Substitutions in a minibinder against a YHS domain-containing protein

The target was a YHS domain-containing protein from Pseudomonadota.

Target sequence: MPSRLRIALVALIVLAASACSTRNVVGDGDDAELMLRGNDPVAYHTVGKPVKGDPAIKTLHDGLTYRFASESNKKIFVAAPERYVPAFGGYCASGAHYALKARIGADTFKIVDGRLYLFGSPRSRRHWELDQAANIKLGEWYWENETKDRPDRLQNWYRYTFRVPHYKTDAELEAEWQRRYGKK

Starting binder sequence, 70 residues: SDYTADDLKDYSKIYNKNYDALEEFLKTKDKENLKKKLEEIKKEIEKLKNPKIKEILEKGTDFVYNRYLQ

Here is the predicted structure of the unmutated complex.
Amino acid sequence: MPSRLRIALVALIVLAASACSTRNVVGDGDDAELMLRGNDPVAYHTVGKPVKGDPAIKTLHDGLTYRFASESNKKIFVAAPERYVPAFGGYCASGAHYALKARIGADTFKIVDGRLYLFGSPRSRRHWELDQAANIKLGEWYWENETKDRPDRLQNWYRYTFRVPHYKTDAELEAEWQRRYGKK
Amino acid sequence: SDYTADDLKDYSKIYNKNYDALEEFLKTKDKENLKKKLEEIKKEIEKLKNPKIKEILEKGTDFVYNRYLQ
């Protein structure tokens, strides 16, 4: 996108004053702050794929709604919620080490050391994997020291103004991926 | 790389002050307070050693200053 268009788009979002969410939530019916687009947080770990939860099988945790595919999965979550909540508030893990809170769907994921990470696409996931351990560590540092309690749209707008010095474009990351793993 | 882990921590510290100053202004509309805080932030930026971090922070801080105080 042209720089002027991206600046205008970000400024419009901020000016609309809709940047209130600190987690990647959507509204759906009576569930004002629904996590994971309604996917079951336990199923990522036990089935290894995104599974849509039943709107009637749900719980609140830290004020956020989680839905489940079964009462059994709900019981598993309630017994130990911090094992199953996604990293980085359900925002894109590929943005976390850039101090961004990028809203994405909940279908592309990876489990690393028992923790759920989400991505906007398989391309974003494979770019993140280029330096996975460092990206997790730096993303967690920004989460704890900068982003977790801030509205996502204002934080993102400000970090586009104050871009991290280690930022790499999608094209730069794809070129690096092709160098390491591309067909020769 | 042309920055260290300590450079990133220094950047984040000043970024947080800049973010908090603007967030306070958006609530209070107190231009004089914003001006004072951004001027203090500019002095902190001058003390930074890393020229890339310094440049990003200077340009961003000037953008905020011009956007809201000019």

All structures and binding effects described here were predicted by computation, and none was measured.

The first step changed binder tyrosine 68 to phenylalanine, and the variant outperformed the starting design in silico. Both rings packed against target Trp157 from the binder's third helix. The tyrosine hydroxyl had made no hydrogen bond to the target, so a wholly nonpolar ring may have suited this hydrophobic surface better. Phe68 was carried forward into the baseline, the best design so far.

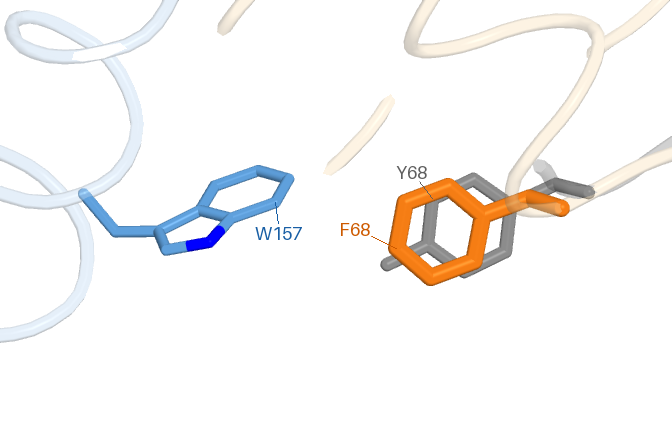
Tyrosine 68 to phenylalanine beside target Trp157, with the old side chain in gray, the new one in orange and target residues in blue. In every panel, a dashed line is a polar contact in that particular model; the description keeps to bonds found in a majority of the models.

Step 2 combined tyrosine 15 to histidine with tyrosine 19 to methionine in the first helix, and ranked far worse than the baseline. Binder Tyr15 had lain against target Glu146, Gln155, Tyr158, Arg159 and Phe162, hydrogen bonding to Gln155. The smaller histidine bonded to Glu146 instead and no longer reached Gln155 or Phe162. Met19 kept its predecessor's contacts with target Arg150, Leu154 and Tyr158. The shorter reach at position 15 was a plausible cause, but neither substitution was tested alone, and both were discarded.

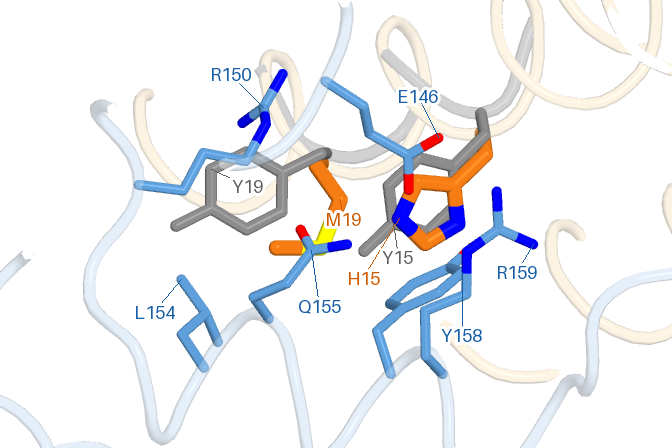
Tyrosine 15 to histidine and tyrosine 19 to methionine, superimposed near target Glu146, Arg150, Leu154, Gln155, Tyr158 and Arg159.

Step 3 changed tyrosine 3 to leucine, with a strongly negative predicted effect. From the binder's N-terminal loop, Tyr3 had rested on target Pro165 and His166, whereas leucine reached only Pro165. Binder Leu8 also lost both of these partners, and Tyr11 stopped packing on target Phe162. The broad aromatic ring appeared to help seat this whole end of the binder, and it was retained.

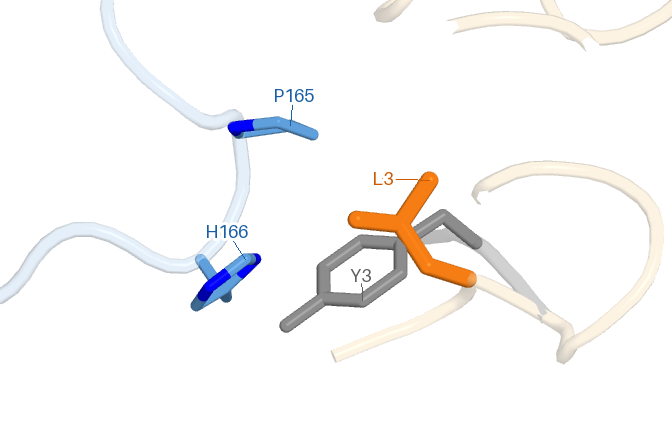
Tyrosine 3 to leucine, superimposed beside target Pro165 and His166.

In step 4, tyrosine 3 to lysine was paired with leucine 8 to methionine, and the variant underperformed badly in silico. Both original residues had packed on target Pro165 and His166. The charged, flexible Lys3 found no lasting partner, while Met8 lay against target Leu138 and Trp141 instead. Leaving the proline and histidine uncovered probably mattered, although the two substitutions could not be separated. Neither was kept.

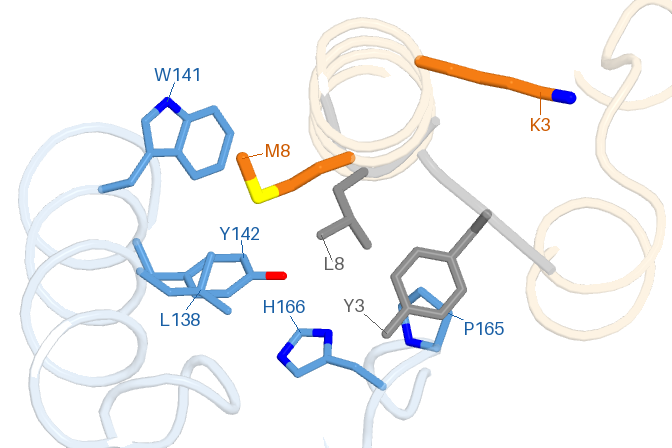
Leucine 8 to methionine and tyrosine 3 to lysine, with target Leu138, Trp141, Tyr142, Pro165 and His166.

Step 5, asparagine 18 to phenylalanine, was expected to hurt binding severely and was rejected. Binder Asn18 had packed on target Tyr158 and Phe162 and hydrogen bonded to Tyr158. The variant could not be placed reliably on the target, so its contacts were unknown. A bulky ring with no polar group may have fitted poorly where the amide had bonded.

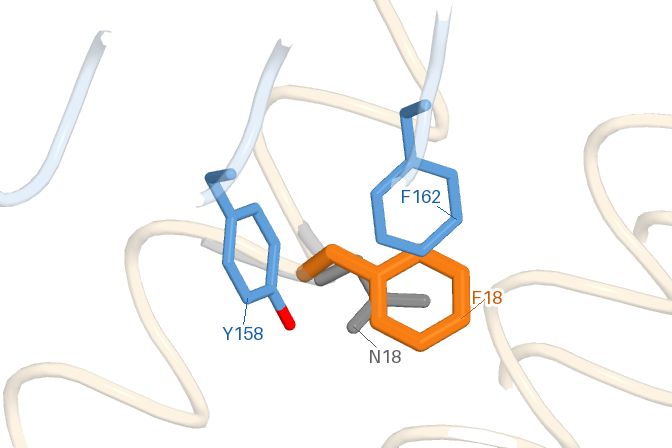
Asparagine 18 to phenylalanine, overlaid beside target Tyr158 and Phe162.

Leucine 8 to glutamine and glutamate 23 to tyrosine, made together in step 6, ranked much worse and were dropped. The polar Gln8 left target Pro165 and His166 for Trp141, and binder Lys9 lost its contact with that tryptophan. Tyr23 packed on target Leu154, whereas the glutamate had only grazed Pro151. The shift at position 8 resembled that of step 4, but its share of the loss was uncertain.

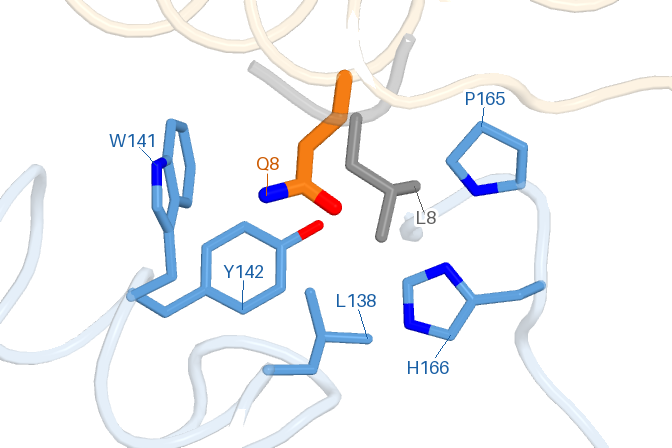
Leucine 8 to glutamine, with target Leu138, Trp141, Tyr142, Pro165 and His166.

Step 7 changed asparagine 18 to valine, and the predicted effect was sharply negative. The model gave no dependable arrangement of the complex. Valine is small, so bulk alone could not account for both results at this position. Like phenylalanine, it lacks a side chain able to hydrogen bond to target Tyr158, which suggested a need for a polar group. The baseline was unchanged.

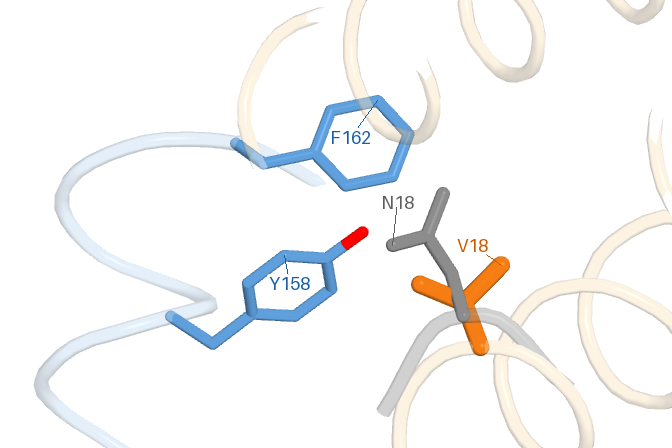
Asparagine 18 to valine beside target Tyr158 and Phe162.

With lysine 9 to phenylalanine, step 8 fell far below the baseline in silico and was set aside. Binder Lys9 had packed against target Trp141. An aromatic partner might seem suitable for a tryptophan, but the variant's position on the target was too uncertain to interpret. A rigid ring may have been harder to accommodate than a flexible chain.

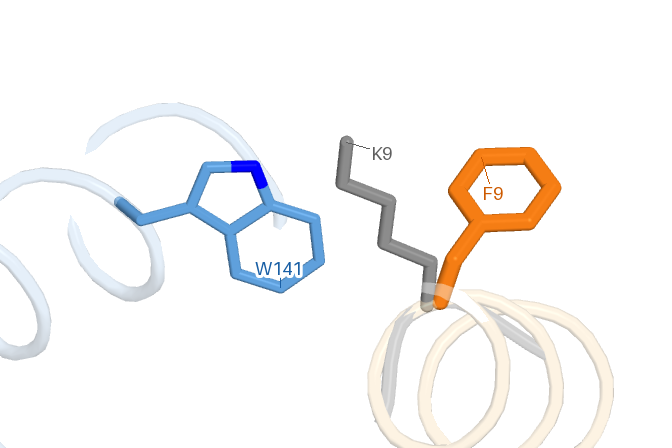
Lysine 9 to phenylalanine, overlaid beside target Trp141.

Step 9, asparagine 18 to histidine, ranked better and became the baseline. His18 preserved the packing on target Tyr158 and Phe162 and a hydrogen bond to Tyr158, although the earlier backbone bond to that residue disappeared, as did the contact of binder Phe63 with target Trp157. Histidine offers both a flat ring and polar nitrogens. That combination may explain why it suited an aromatic site where phenylalanine and valine had not.

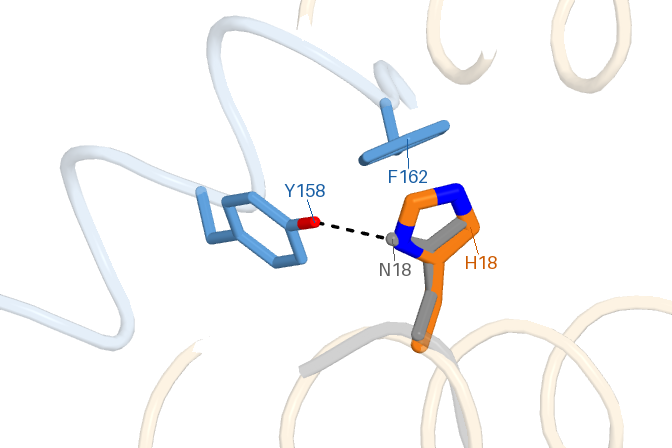
Asparagine 18 to histidine, superimposed beside target Tyr158 and Phe162.

In step 10, threonine 61 to serine had a large negative predicted effect and was not adopted. Either side chain only brushed target Phe162 from the third helix, and the contacts lost in step 9 actually returned. The interface therefore did not explain the result. The threonine methyl group may have supported the binder's own packing.

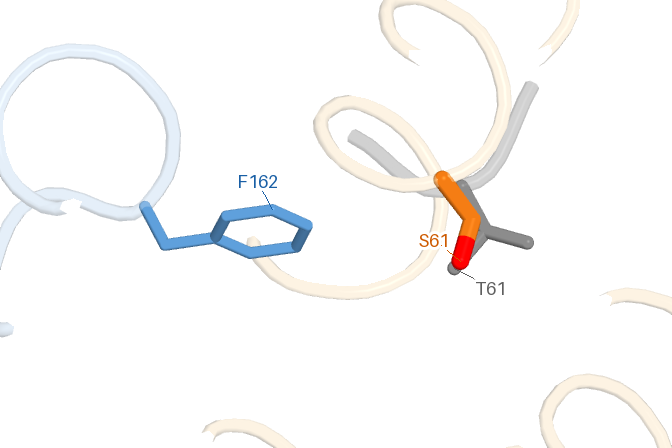
Threonine 61 to serine near target Phe162.

Step 11 introduced leucine 22 to phenylalanine and arginine 67 to leucine, which together outperformed the baseline in silico. Phe22 kept the leucine's contacts with target Trp157 and Tyr158 and extended to Ile13 and Leu154. Arg67 had no persistent partner, but Leu67 packed on target Met1, Arg6, Leu9 and Val10, with a backbone hydrogen bond to Arg6. Binder Phe68 also reached target Ile13, and Tyr11 gained a hydrogen bond to target Arg159. Wider nonpolar coverage, taking in the target's greasy N-terminal helix, was a likely reason, though neither substitution could be credited alone. Both were carried forward.

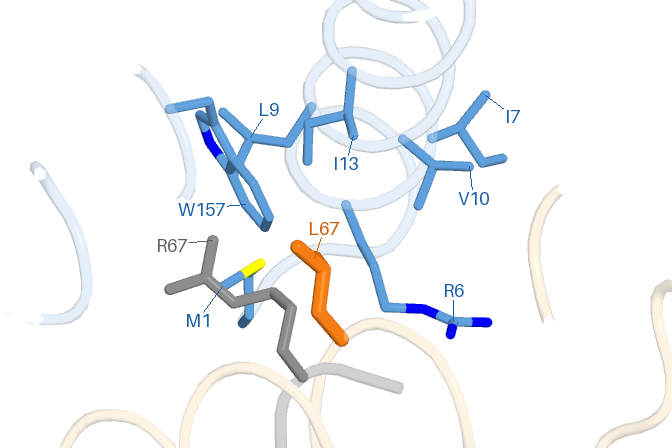
Arginine 67 to leucine, with target Met1, Arg6, Ile7, Leu9, Val10, Ile13 and Trp157.

Phenylalanine 22 to asparagine, in step 12, ranked far worse. Of the patch formed by target Ile13, Leu154, Trp157 and Tyr158, the small amide touched only Tyr158. Nearby, binder His18 lost both its packing and its hydrogen bond with Tyr158, and Tyr11 lost its bond to target Arg159. Position 22 appeared to need a sizeable hydrophobic side chain, and Phe22 stayed.

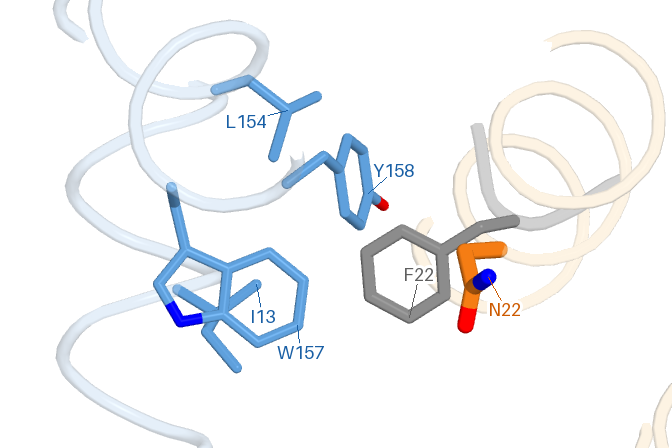
Phenylalanine 22 to asparagine, with target Ile13, Leu154, Trp157 and Tyr158.

Step 13 changed glutamate 23 to glycine and left the ranking essentially level. Binder Glu23 had only skimmed target Pro151 and Leu154, and glycine made no lasting contact. This side chain seemed to contribute little at the rim of the interface. With no gain, the baseline stood.

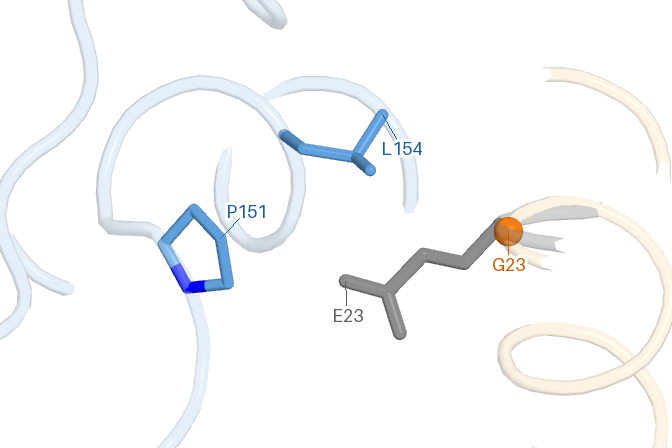
Glutamate 23 to glycine near target Pro151 and Leu154.

Step 14 paired glutamate 23 to glutamine with leucine 67 to isoleucine; the predicted effect was neutral, and neither was kept. Gln23 packed on target Leu154. The beta-branched Ile67 gave up the leucine's hold on the target's N-terminal segment, only grazing Val10, and binder Phe22 lost target Ile13. Either those contacts were worth little, or the glutamine and a renewed contact between binder Phe63 and target Trp157 offset their loss.

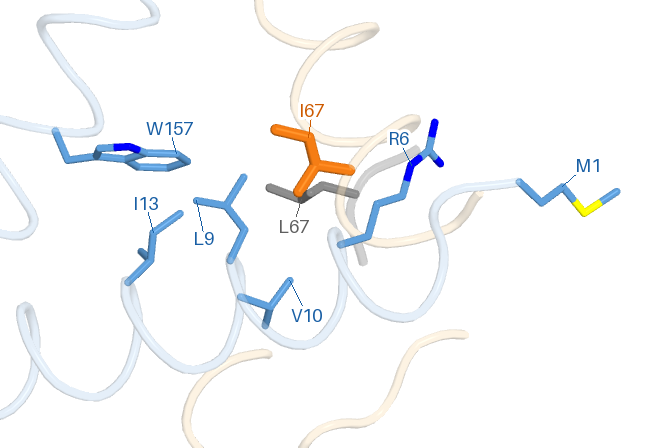
Leucine 67 to isoleucine, with target Met1, Arg6, Leu9, Val10, Ile13 and Trp157.

Lysine 52 to phenylalanine ranked about the same as the baseline in step 15 and was not taken forward. Binder Lys52 had packed on target Pro165 and hydrogen bonded to its backbone, while phenylalanine kept only the packing. The bond may have been dispensable, or a ring against the proline may have compensated for it.

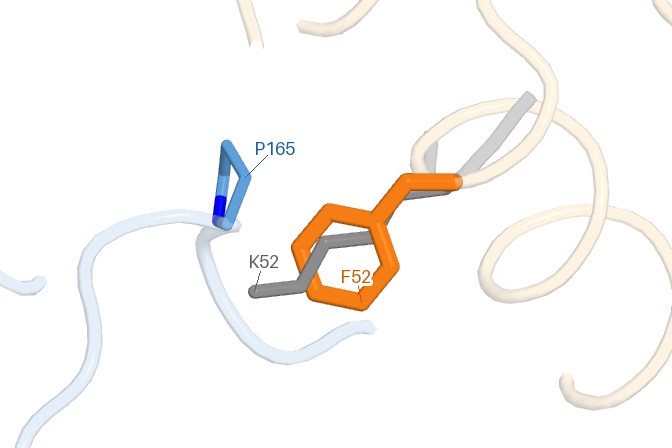
Lysine 52 to phenylalanine beside target Pro165.

Step 16, glutamate 23 to proline, underperformed by a wide margin in silico and was discarded. Like the glutamate, proline made only glancing contact with target Leu154. Further along the helix, however, hydrogen bonds were lost between binder Tyr11 and target Arg159, binder Asn16 and the target Asn145 backbone, and binder His18 and target Tyr158. Since glycine had been tolerated, the likely cause was proline distorting the helix that carried these residues.

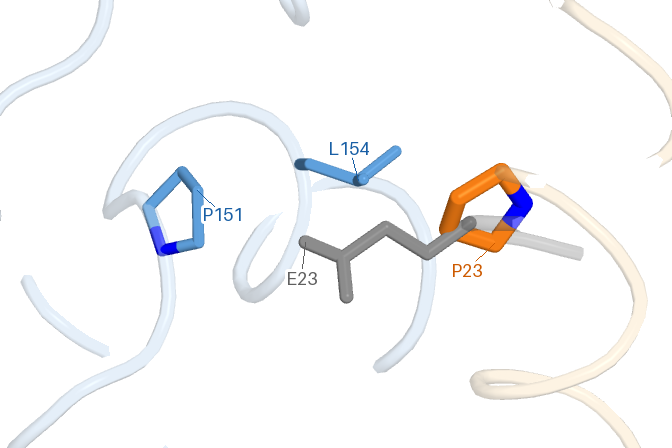
Glutamate 23 to proline near target Pro151 and Leu154.

Step 17 combined leucine 8 to glutamate with tyrosine 19 to alanine, and ranked worse. Glu8 moved from target Pro165 and His166 to Trp141 and Tyr142, hydrogen bonding to the latter. Ala19 still touched target Tyr158 but no longer reached Arg150 or Leu154, and binder Tyr3 lost target His166. The new bond and an added salt bridge from binder Glu23 to target Arg150 apparently did not make up for the lost packing. The cost could not be assigned to either substitution, and both were dropped.

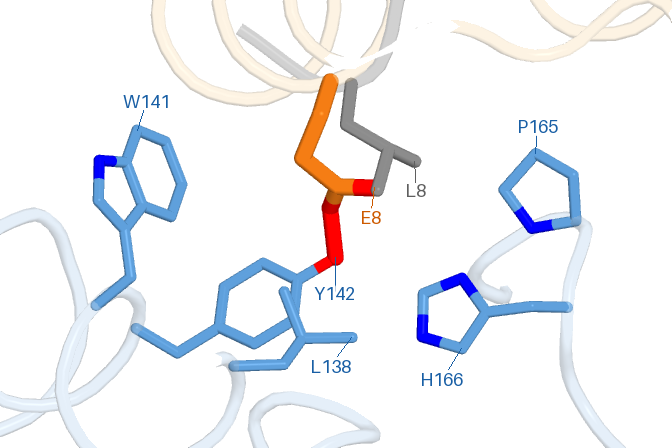
Leucine 8 to glutamate, with target Leu138, Trp141, Tyr142, Pro165 and His166.

In step 18, lysine 9 to glutamate made no appreciable difference in silico, and the baseline was retained. Glu9 packed on target Trp141 as the lysine had. Taken with step 8, this suggested that a flexible polar chain mattered more here than the sign of its charge.

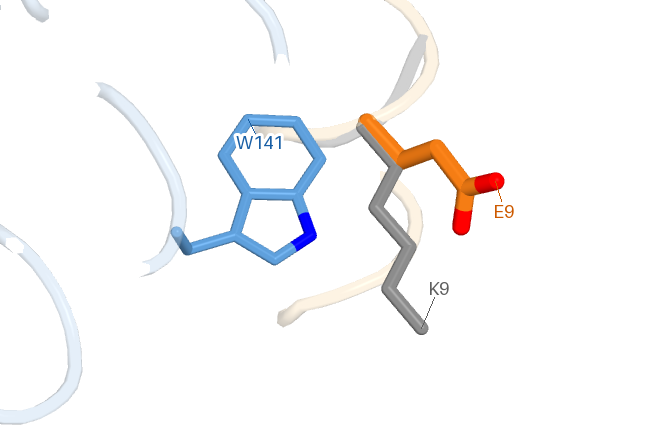
Lysine 9 to glutamate beside target Trp141.

The best design overall was the baseline established in step 11. It carried asparagine 18 to histidine, leucine 22 to phenylalanine, arginine 67 to leucine and tyrosine 68 to phenylalanine. It ranked far better than the starting design, and its interface was predicted with confidence.

Final binder sequence: SDYTADDLKDYSKIYNKHYDAFEEFLKTKDKENLKKKLEEIKKEIEKLKNPKIKEILEKGTDFVYNLFLQ

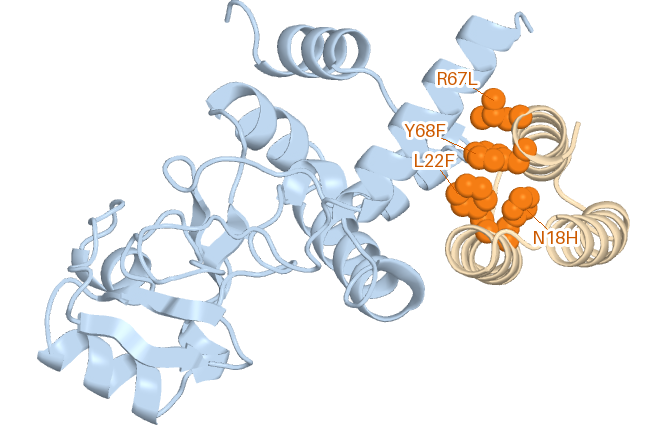
The final complex, with the target in pale blue, the binder in pale orange and the side chains that differ from the start as orange spheres.

Overall, the predictions favored an intact first helix presenting rings to the target surface around Tyr158 and Phe162. Binder position 18 did best with histidine, polar yet able to pack, and position 22 with a large hydrophobic residue spanning target Ile13, Leu154, Trp157 and Tyr158. Tyr15 and Tyr19 appeared worth preserving, as did Tyr3 and Leu8 over target Pro165 and His166, although only Tyr3 was replaced on its own. Binder Tyr11, Ser12, Asn16 and Asp20 supplied polar contacts to target Arg159, Glu146 and Arg150 but were never varied. In the third helix, the predictions favored phenylalanine over tyrosine at 68 and threonine over serine at 61, with weaker support for leucine at 67.

There was room for glutamate at binder position 9, glycine at 23 and phenylalanine at 52, none with a predicted gain. The predictions argued against purely nonpolar residues at 18, a small polar residue at 22, loss of the ring at 3, phenylalanine at 9 and proline at 23 in the main binding helix.